Mutations in an antibody Fv against a nucleotidyltransferase domain protein from Gammaproteobacteria

Target sequence: MRIYGFGSYFSGSKSYTDIDILIVHDLNDYQSCMQAIKCKRAILKKINKSNVSILSKSEELDFDFISRSGAIPLGDVDEGSIENIVYMVKTFKNRIF

Starting Fv, numbered sequentially along each chain: VH: QVQLVQSGAEVKKPGSSVKVSCKASGGPIISFTASWVRQAPGQGLEWMGWILESLGMTNYAQKFQGRVIITADESSNTAYMELNSLKSEDTAVYYCAKVGYISYDGGKRTYAAALAIWGQGTMVTVSS VL: DIVLTQTPLSLPVSLGDQASISCRSSQSLVDSNGNTFLHWYLQKPGQSPKLLIYKVSNRLSGVPDRFSGSGSGTDFTLKISRVEAEDLGVYFCSQKRKGSTFTFGAGTKLELK

Predicted structure:
Amino acid sequence: MRIYGFGSYFSGSKSYTDIDILIVHDLNDYQSCMQAIKCKRAILKKINKSNVSILSKSEELDFDFISRSGAIPLGDVDEGSIENIVYMVKTFKNRIF
Amino acid sequence: QVQLVQSGAEVKKPGSSVKVSCKASGGPIISFTASWVRQAPGQGLEWMGWILESLGMTNYAQKFQGRVIITADESSNTAYMELNSLKSEDTAVYYCAKVGYISYDGGKRTYAAALAIWGQGTMVTVSS
Amino acid sequence: DIVLTQTPLSLPVSLGDQASISCRSSQSLVDSNGNTFLHWYLQKPGQSPKLLIYKVSNRLSGVPDRFSGSGSGTDFTLKISRVEAEDLGVYFCSQKRKGSTFTFGAGTKLELK
């Protein structure tokens, strides 16, 4: 599944209230959904002020949210690589724009 | 199974506003994409707008742009449709519907971008 | 905006007749991914609309096989091979394009002669 950032935190705004994160999971079955929920819970626990949304790949193809919001990719999560995503998100806010 | 239950019928005066609720229940809701459709007496179906609940992205039919506000409360699994500056021609049954998946046996699902699950409808009557 | 034109608007039948309902789109409904999100709904008196056919030709679970959908591009048809009393009501076609709005046809009332 792929993780994206959107909203003011990731667009270079000097001020933000929330850290907006999108999870796009690959399959339409129950197991894929539950893996996305588990990922959401882990991100919410590790990143303060995060808002985490979930779409399937099929839903994203229909609604075209990534293109419309200007969401940027943060990485893929396969078999427990969430710590790299958490690190990338946390270090992103420390950058000078 | 997900079920959609709407708020009760309302009688309104011209120039006022109405806010109809739509609560989803009967299973875990991972994403809630609500669409609102109305039907005047003896008339066809008219799409009003949709919301991607957790993302807050909305899209409104041009006819209702500026008068309709669609919102959602993820914590209560409830979507809302507010229609402002009511006129007599706004007298209709207002439906909420869930956009998305068709389920198969064995837990497999297909995405169809269809209005697969509908609420029971809410009659809104606008009269003086 | 995409316009869906249904014909006929009223279709009187006898039970056991074959019924055919047309839905024509003002532009092609094939999206950039090759999907055609053209759907059919039945609304019985006093009820909410119910999905029957999704993506042109796929029957929803529990829909009898006497219902069939067909078509491509701009022209679509719903057929009922042998009309039963439970099939009476108003049929709507609908479409949704990627990231866009839903639209409905005006409806076709299937009613007894």

All structures and binding effects described here were computed rather than measured.

1. The heavy-chain E53K variant's predicted engagement with the target faded sharply, and the starting design remained the template. Glu53, in CDR-H2, had made no lasting contact with the target, yet reversing its charge left the complex without a reliable model. The contacts did not explain this.

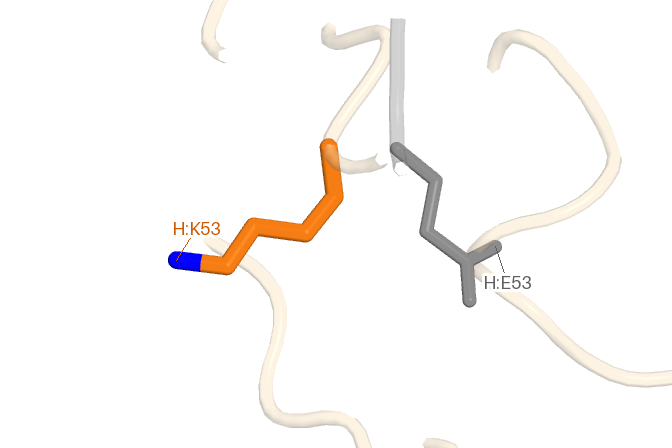
Heavy-chain E53K, with no target residue near enough to draw; close-ups show old side chains in gray, new ones in orange and target residues in blue. Here and below, any dashes link polar atoms that lie close in one sampled model; only those that persist from model to model count as bonds in the text.

2. With the template as the baseline, heavy-chain P28I, A34I and I102D raised predicted affinity, and all three were carried forward. None of the original residues had held a contact. Ile28, in CDR-H1, now lay against the target's Tyr30, Cys33, Met34 and Ile37, a largely nonpolar helical face suited to a branched hydrocarbon. Asp102, in CDR-H3, hydrogen-bonded to target Ser58, while heavy-chain Ile34 stayed out of contact. The Fv also shifted: heavy-chain Ser54 paired backbone to backbone with target Ile54, heavy-chain Ile30 withdrew from the helix, and heavy-chain Ser31 exchanged a hydrogen bond to target Glu59 for contact with Cys33. No single mutation could be credited.

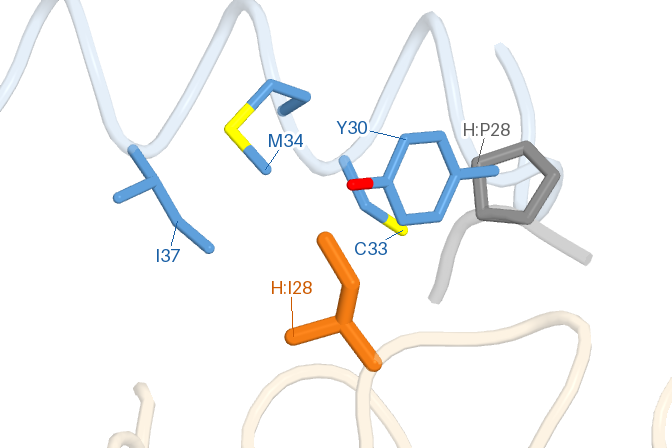
Heavy-chain P28I beside target Tyr30, Cys33, Met34 and Ile37, with the old binder superposed on the new pose.

3. Heavy-chain I28Y with light-chain R97K appeared to impair modelled binding severely. Tyr28 still reached the target's Tyr30, Met34 and Ile37 but not Cys33, and light-chain position 97 only grazed target Asp62 with either side chain. Heavy-chain Ser54 lost its backbone pairing with target Ile54, bonding to Ser53 instead, and heavy-chain Leu55 left target Phe63. The bulky ring may have displaced the neighboring CDR-H2 loop.

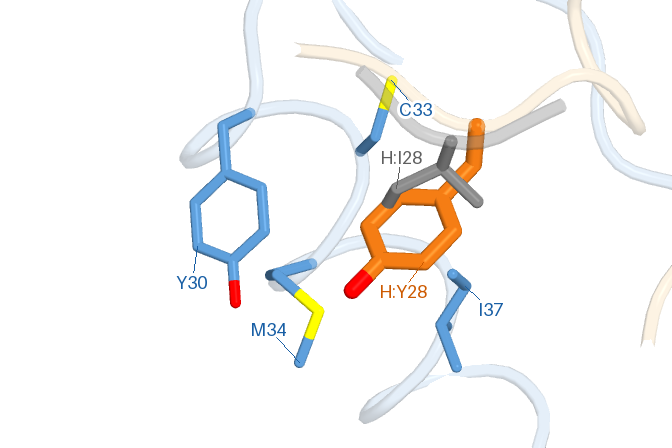
Heavy-chain I28Y beside target Tyr30, Cys33, Met34 and Ile37.

4. Engagement likely weakened in the candidate carrying heavy-chain I28L and D102I with light-chain L29V. Leu28 did not hold the target helix, Ile102 could not replace the aspartate's hydrogen bond to target Ser58, and light-chain position 29 remained out of contact. The Fv moved and lost the pairing with target Ile54. Because leucine and isoleucine are similarly hydrophobic, shape may have mattered at position 28, although the change at 102 confounded the comparison.

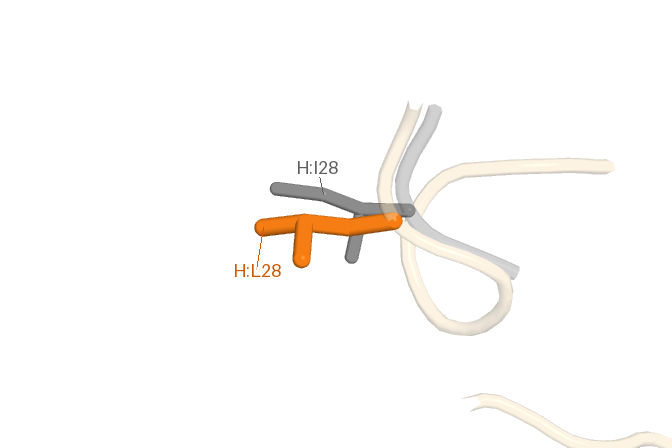
Heavy-chain I28L, with the old binder superposed on the new pose and no target residue near enough to draw.

5. Relative to the template, heavy-chain I30L, S54E and Y111F greatly lowered predicted affinity. No dependable complex was obtained. Previously, Ile30 had brushed target Ile37, Tyr111 in CDR-H3 had rested on target Ser58, and Ser54 had hydrogen-bonded to the backbone of target Ile54. A long, charged glutamate plausibly fitted poorly so close to that strand.

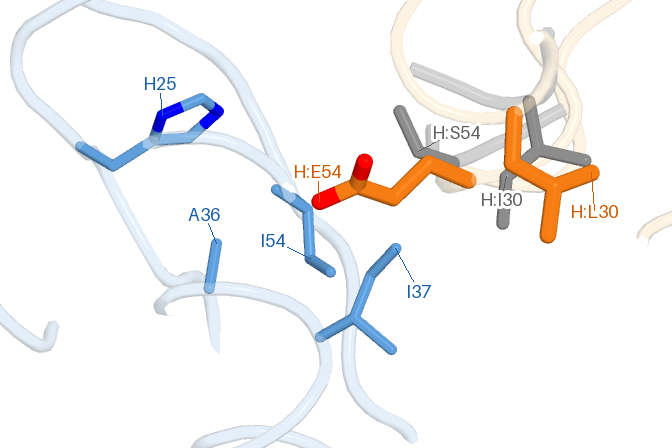
Heavy-chain S54E and I30L, superposed on the earlier pose, near target His25, Ala36, Ile37 and Ile54.

6. Heavy-chain G27I, S31T and S54K appeared highly damaging to predicted binding, and the Fv could not be placed with confidence. Each added bulk where a small residue had met the target: Gly27 lightly at Tyr30, Ser31 at Cys33 and Ser54 at Ile54. With both charges now tried at position 54, crowding seemed a likelier cause than charge, though neither was tested alone.

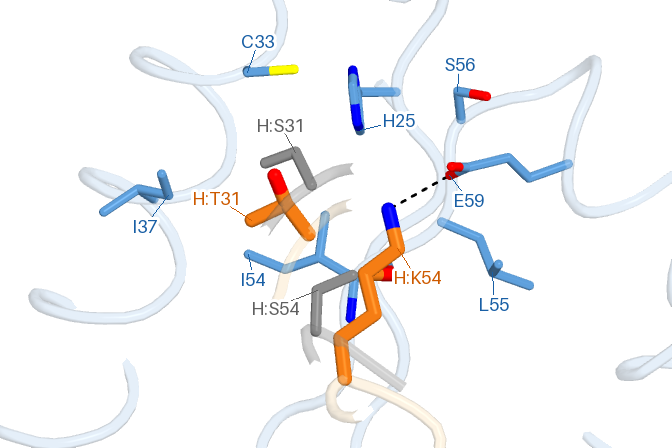
Heavy-chain S54K and S31T among target residues including Cys33, Ile37, Ile54 and Glu59.

7. The heavy-chain M57E variant's engagement with the target likely intensified, and it became the template. Met57, in CDR-H2, had leaned on target Phe63, whereas Glu57 formed a salt bridge with target Arg68. Heavy-chain Tyr104 and Ala113 also gained contacts with target Leu27 and Asp62, respectively. This lone mutation suggested that, at the edge of the target's aromatic patch, pairing with the arginine was worth more than additional nonpolar contact.

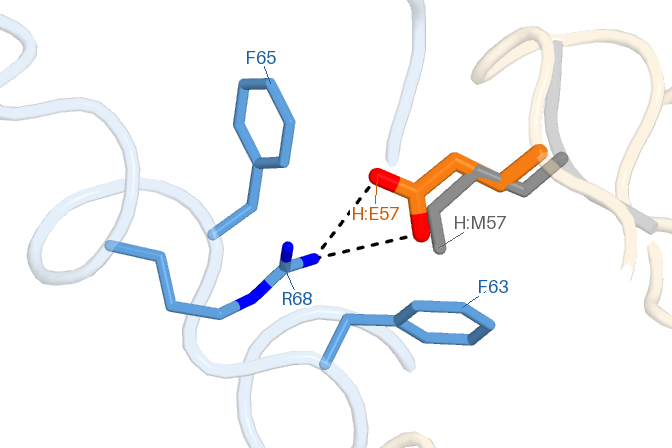
Heavy-chain M57E beside target Phe63, Phe65 and Arg68.

8. Against this template, heavy-chain Y104N with light-chain K96Y lowered predicted affinity steeply, leaving no trustworthy model of the complex. Tyr104, in CDR-H3, had covered target Leu27, and Lys96, in CDR-L3, had formed a salt bridge with target Asp62. Asparagine offers little nonpolar surface and tyrosine no positive charge, so either loss could have contributed.

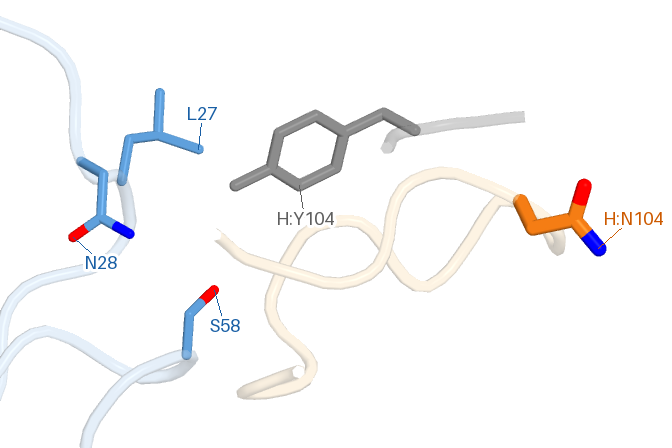
Heavy-chain Y104N, superposed on the earlier pose, near target Leu27, Asn28 and Ser58.

9. Heavy-chain Y104W and Y111K appeared to impair predicted binding greatly. The tyrosines had lain against the target's Leu27 and Ser58, respectively, and the candidate had no well-defined bound position. Tryptophan enlarged one ring and lysine replaced the other with a flexible, charged chain, but their effects could not be separated.

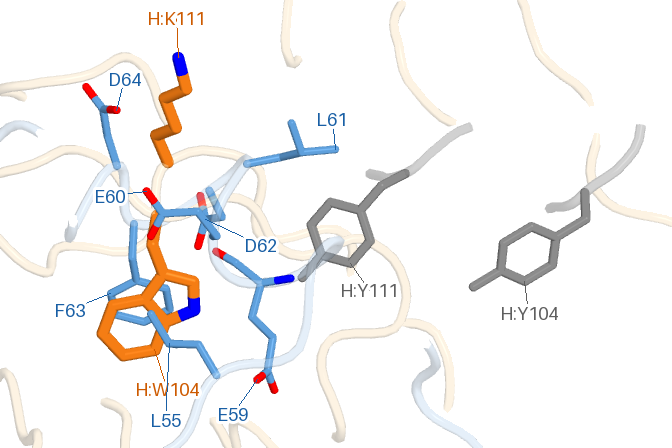
Heavy-chain Y111K and Y104W, superposed on the earlier pose, near target Leu55 and the stretch from Glu59 to Asp64.

10. Predicted engagement fell steeply with heavy-chain S31R, L55F and D102G, and the placement of the Fv became uncertain. Ser31 had touched target Cys33, Asp102 had hydrogen-bonded to target Asn28 and Ser58, and Leu55 had nestled among the target's Leu55, Phe63 and Phe65. Arginine and phenylalanine may have overfilled their sites, while glycine removed the hydrogen-bonding side chain altogether.

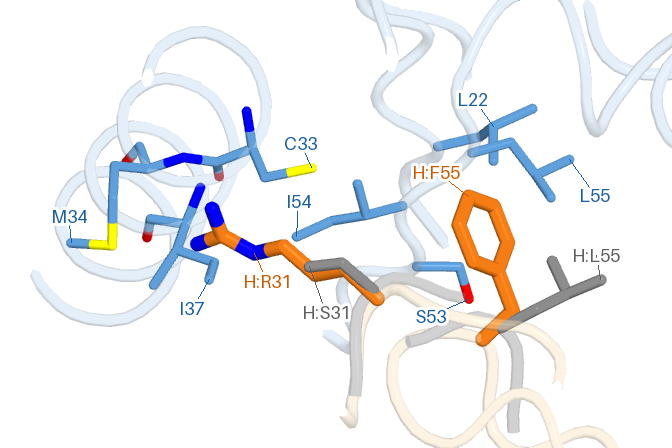
Heavy-chain L55F and S31R, superposed on the earlier pose, near target residues including Leu22, Cys33, Ile37 and Leu55.

11. Compared with the template, heavy-chain K108R with light-chain T101G raised predicted affinity, and both were retained. Neither position, in CDR-H3 and CDR-L3 respectively, held a target contact before or after. Elsewhere, heavy-chain Glu57 gained contact with target Phe65, and heavy-chain Tyr101 with target Ser58 and Glu59. Heavy-chain Asp102 lost its bond to Ser58, and Tyr104 left target Leu27. The benefit was presumably indirect, perhaps arising from altered loop conformations.

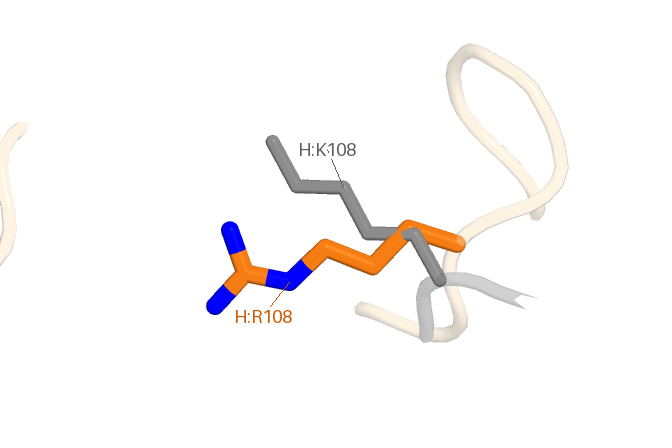
Heavy-chain K108R, with no target residue near enough to draw.

12. Heavy-chain E57Q with light-chain K98Y and G99E appeared to weaken modelled binding drastically. No credible complex emerged. Neutral glutamine could not preserve the salt bridge to target Arg68. In CDR-L3, Lys98 had lain against the target's Asp62 and Asp64, and Gly99 had bonded to Asp62 through its backbone. Removing a positive charge and adding a negative one there probably opposed this acidic surface.

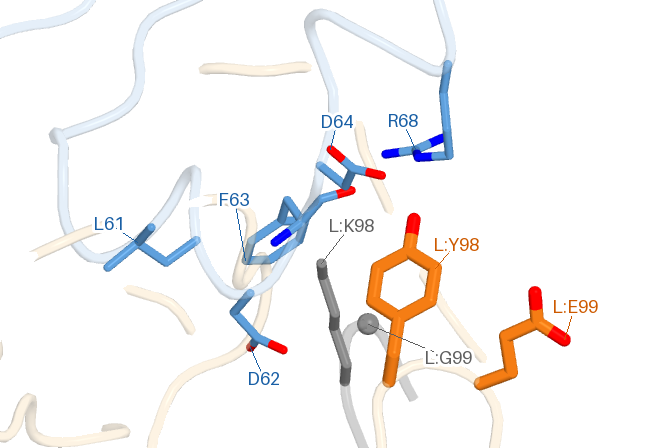
Light-chain K98Y and G99E, superposed on the earlier pose, near target Leu61 to Asp64 and Arg68.

13. The candidate with heavy-chain G27S and Y101L likely lost much of its engagement, and its position on the target was unresolved. Gly27 had only skimmed target Tyr30. Tyr101, in CDR-H3, had spread across the target's Ser58, Glu59 and Asp62 and hydrogen-bonded to the last, making its replacement the more probable cause.

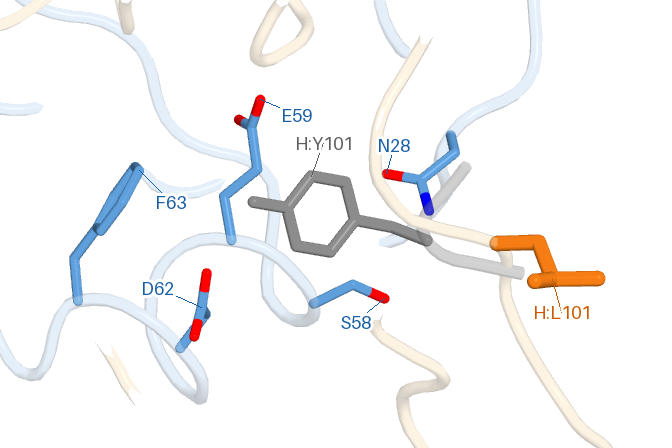
Heavy-chain Y101L near target Asn28, Ser58, Glu59, Asp62 and Phe63.

14. With the same baseline, heavy-chain Y101L alone markedly lowered predicted affinity. Leu101 kept none of the tyrosine's contacts, and heavy-chain Asp102 moved from target Asn28 to Ser58. Losing the tyrosine was therefore enough for a large decline, probably because this polar helix suited a broad ring with a hydroxyl better than a shorter hydrocarbon.

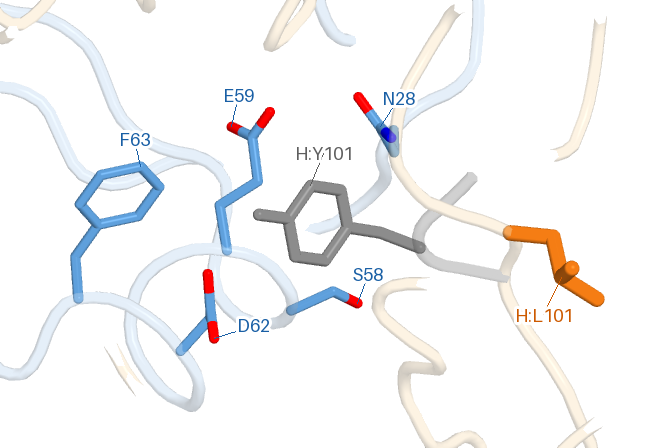
Heavy-chain Y101L with target Asn28, Ser58, Glu59, Asp62 and Phe63 drawn.

15. Heavy-chain S31T, S54Y and D102L appeared to undermine predicted binding severely, yielding no convincing arrangement of the complex. The mutations enlarged the serines that had met target Cys33 and Ile54, and removed the carboxylate that had bonded to target Asn28. The result again suggested limited room at position 54, without isolating it.

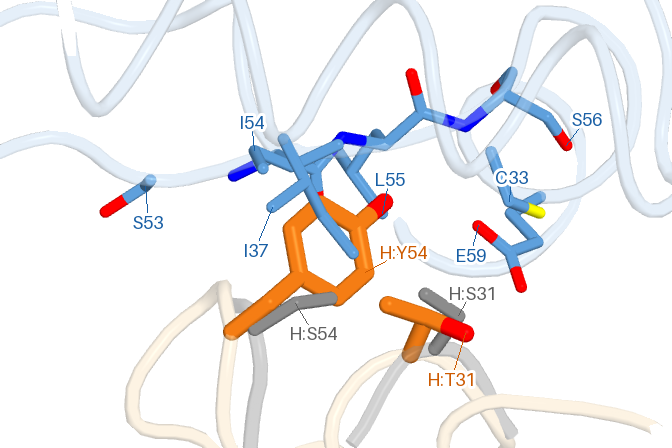
Heavy-chain S54Y and S31T, superposed on the earlier pose, near target residues including Cys33, Ser53, Ile54 and Glu59.

16. With heavy-chain E57M and D105E, predicted engagement faded sharply. Met57 returned to target Phe63, giving up the salt bridge with Arg68 and the contact with Phe65, and light-chain Lys98 lost target Asp64. Position 105, in CDR-H3, stayed out of contact. The reversion thus agreed with the benefit of glutamate seen in candidate 7.

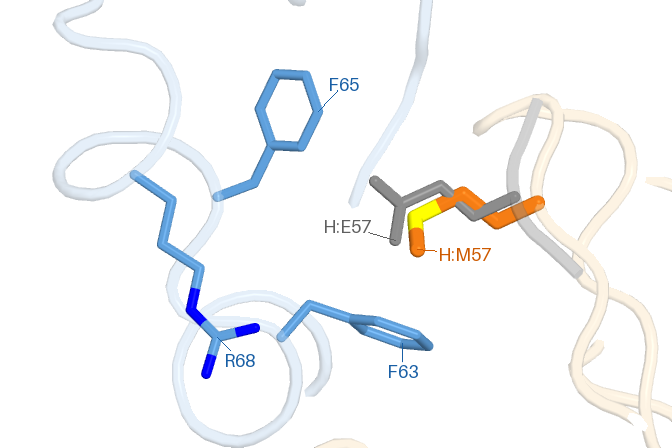
Heavy-chain E57M beside target Phe63, Phe65 and Arg68.

Candidate 11 was the best overall, with far better predicted binding than the starting design. It carried heavy-chain P28I, A34I, M57E, I102D and K108R, and light-chain T101G.

Final sequence: VH: QVQLVQSGAEVKKPGSSVKVSCKASGGIIISFTISWVRQAPGQGLEWMGWILESLGETNYAQKFQGRVIITADESSNTAYMELNSLKSEDTAVYYCAKVGYDSYDGGRRTYAAALAIWGQGTMVTVSS VL: DIVLTQTPLSLPVSLGDQASISCRSSQSLVDSNGNTFLHWYLQKPGQSPKLLIYKVSNRLSGVPDRFSGSGSGTDFTLKISRVEAEDLGVYFCSQKRKGSGFTFGAGTKLELK

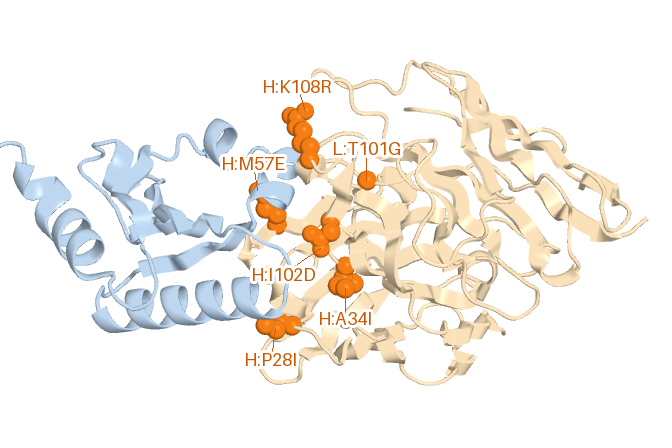
The final complex, with the target in pale blue, the binder in pale orange and side chains differing from the start as orange spheres.

The predictions favored a binder that matched both the nonpolar and the charged parts of this target. Heavy-chain Ile28 covered the helix bearing target Tyr30, Met34 and Ile37, while heavy-chain Trp50, Leu52 and Leu55 supplied hydrophobic surface around target Phe63. Small serines at heavy-chain positions 31 and 54 lay against target Cys33 and the Ile54 backbone. Acidic side chains suited heavy-chain positions 57 and 102, facing target Arg68 and Asn28, and the unmutated framework Glu74 paired with target Arg41. Target Asp62 was a hub, met by heavy-chain Tyr101 and Tyr111, light-chain Lys96 and Lys98, and the backbone of light-chain Gly99.

Single mutations gave the firmest predictions for the heavy chain: glutamate over methionine at 57, tyrosine over leucine at 101, and glutamate over lysine at 53 despite its lack of direct contact. Combined mutations argued more tentatively against tyrosine or leucine at heavy-chain position 28, larger side chains at 31, 54 and 55, and loss of positive charge from CDR-L3 opposite the target's aspartates.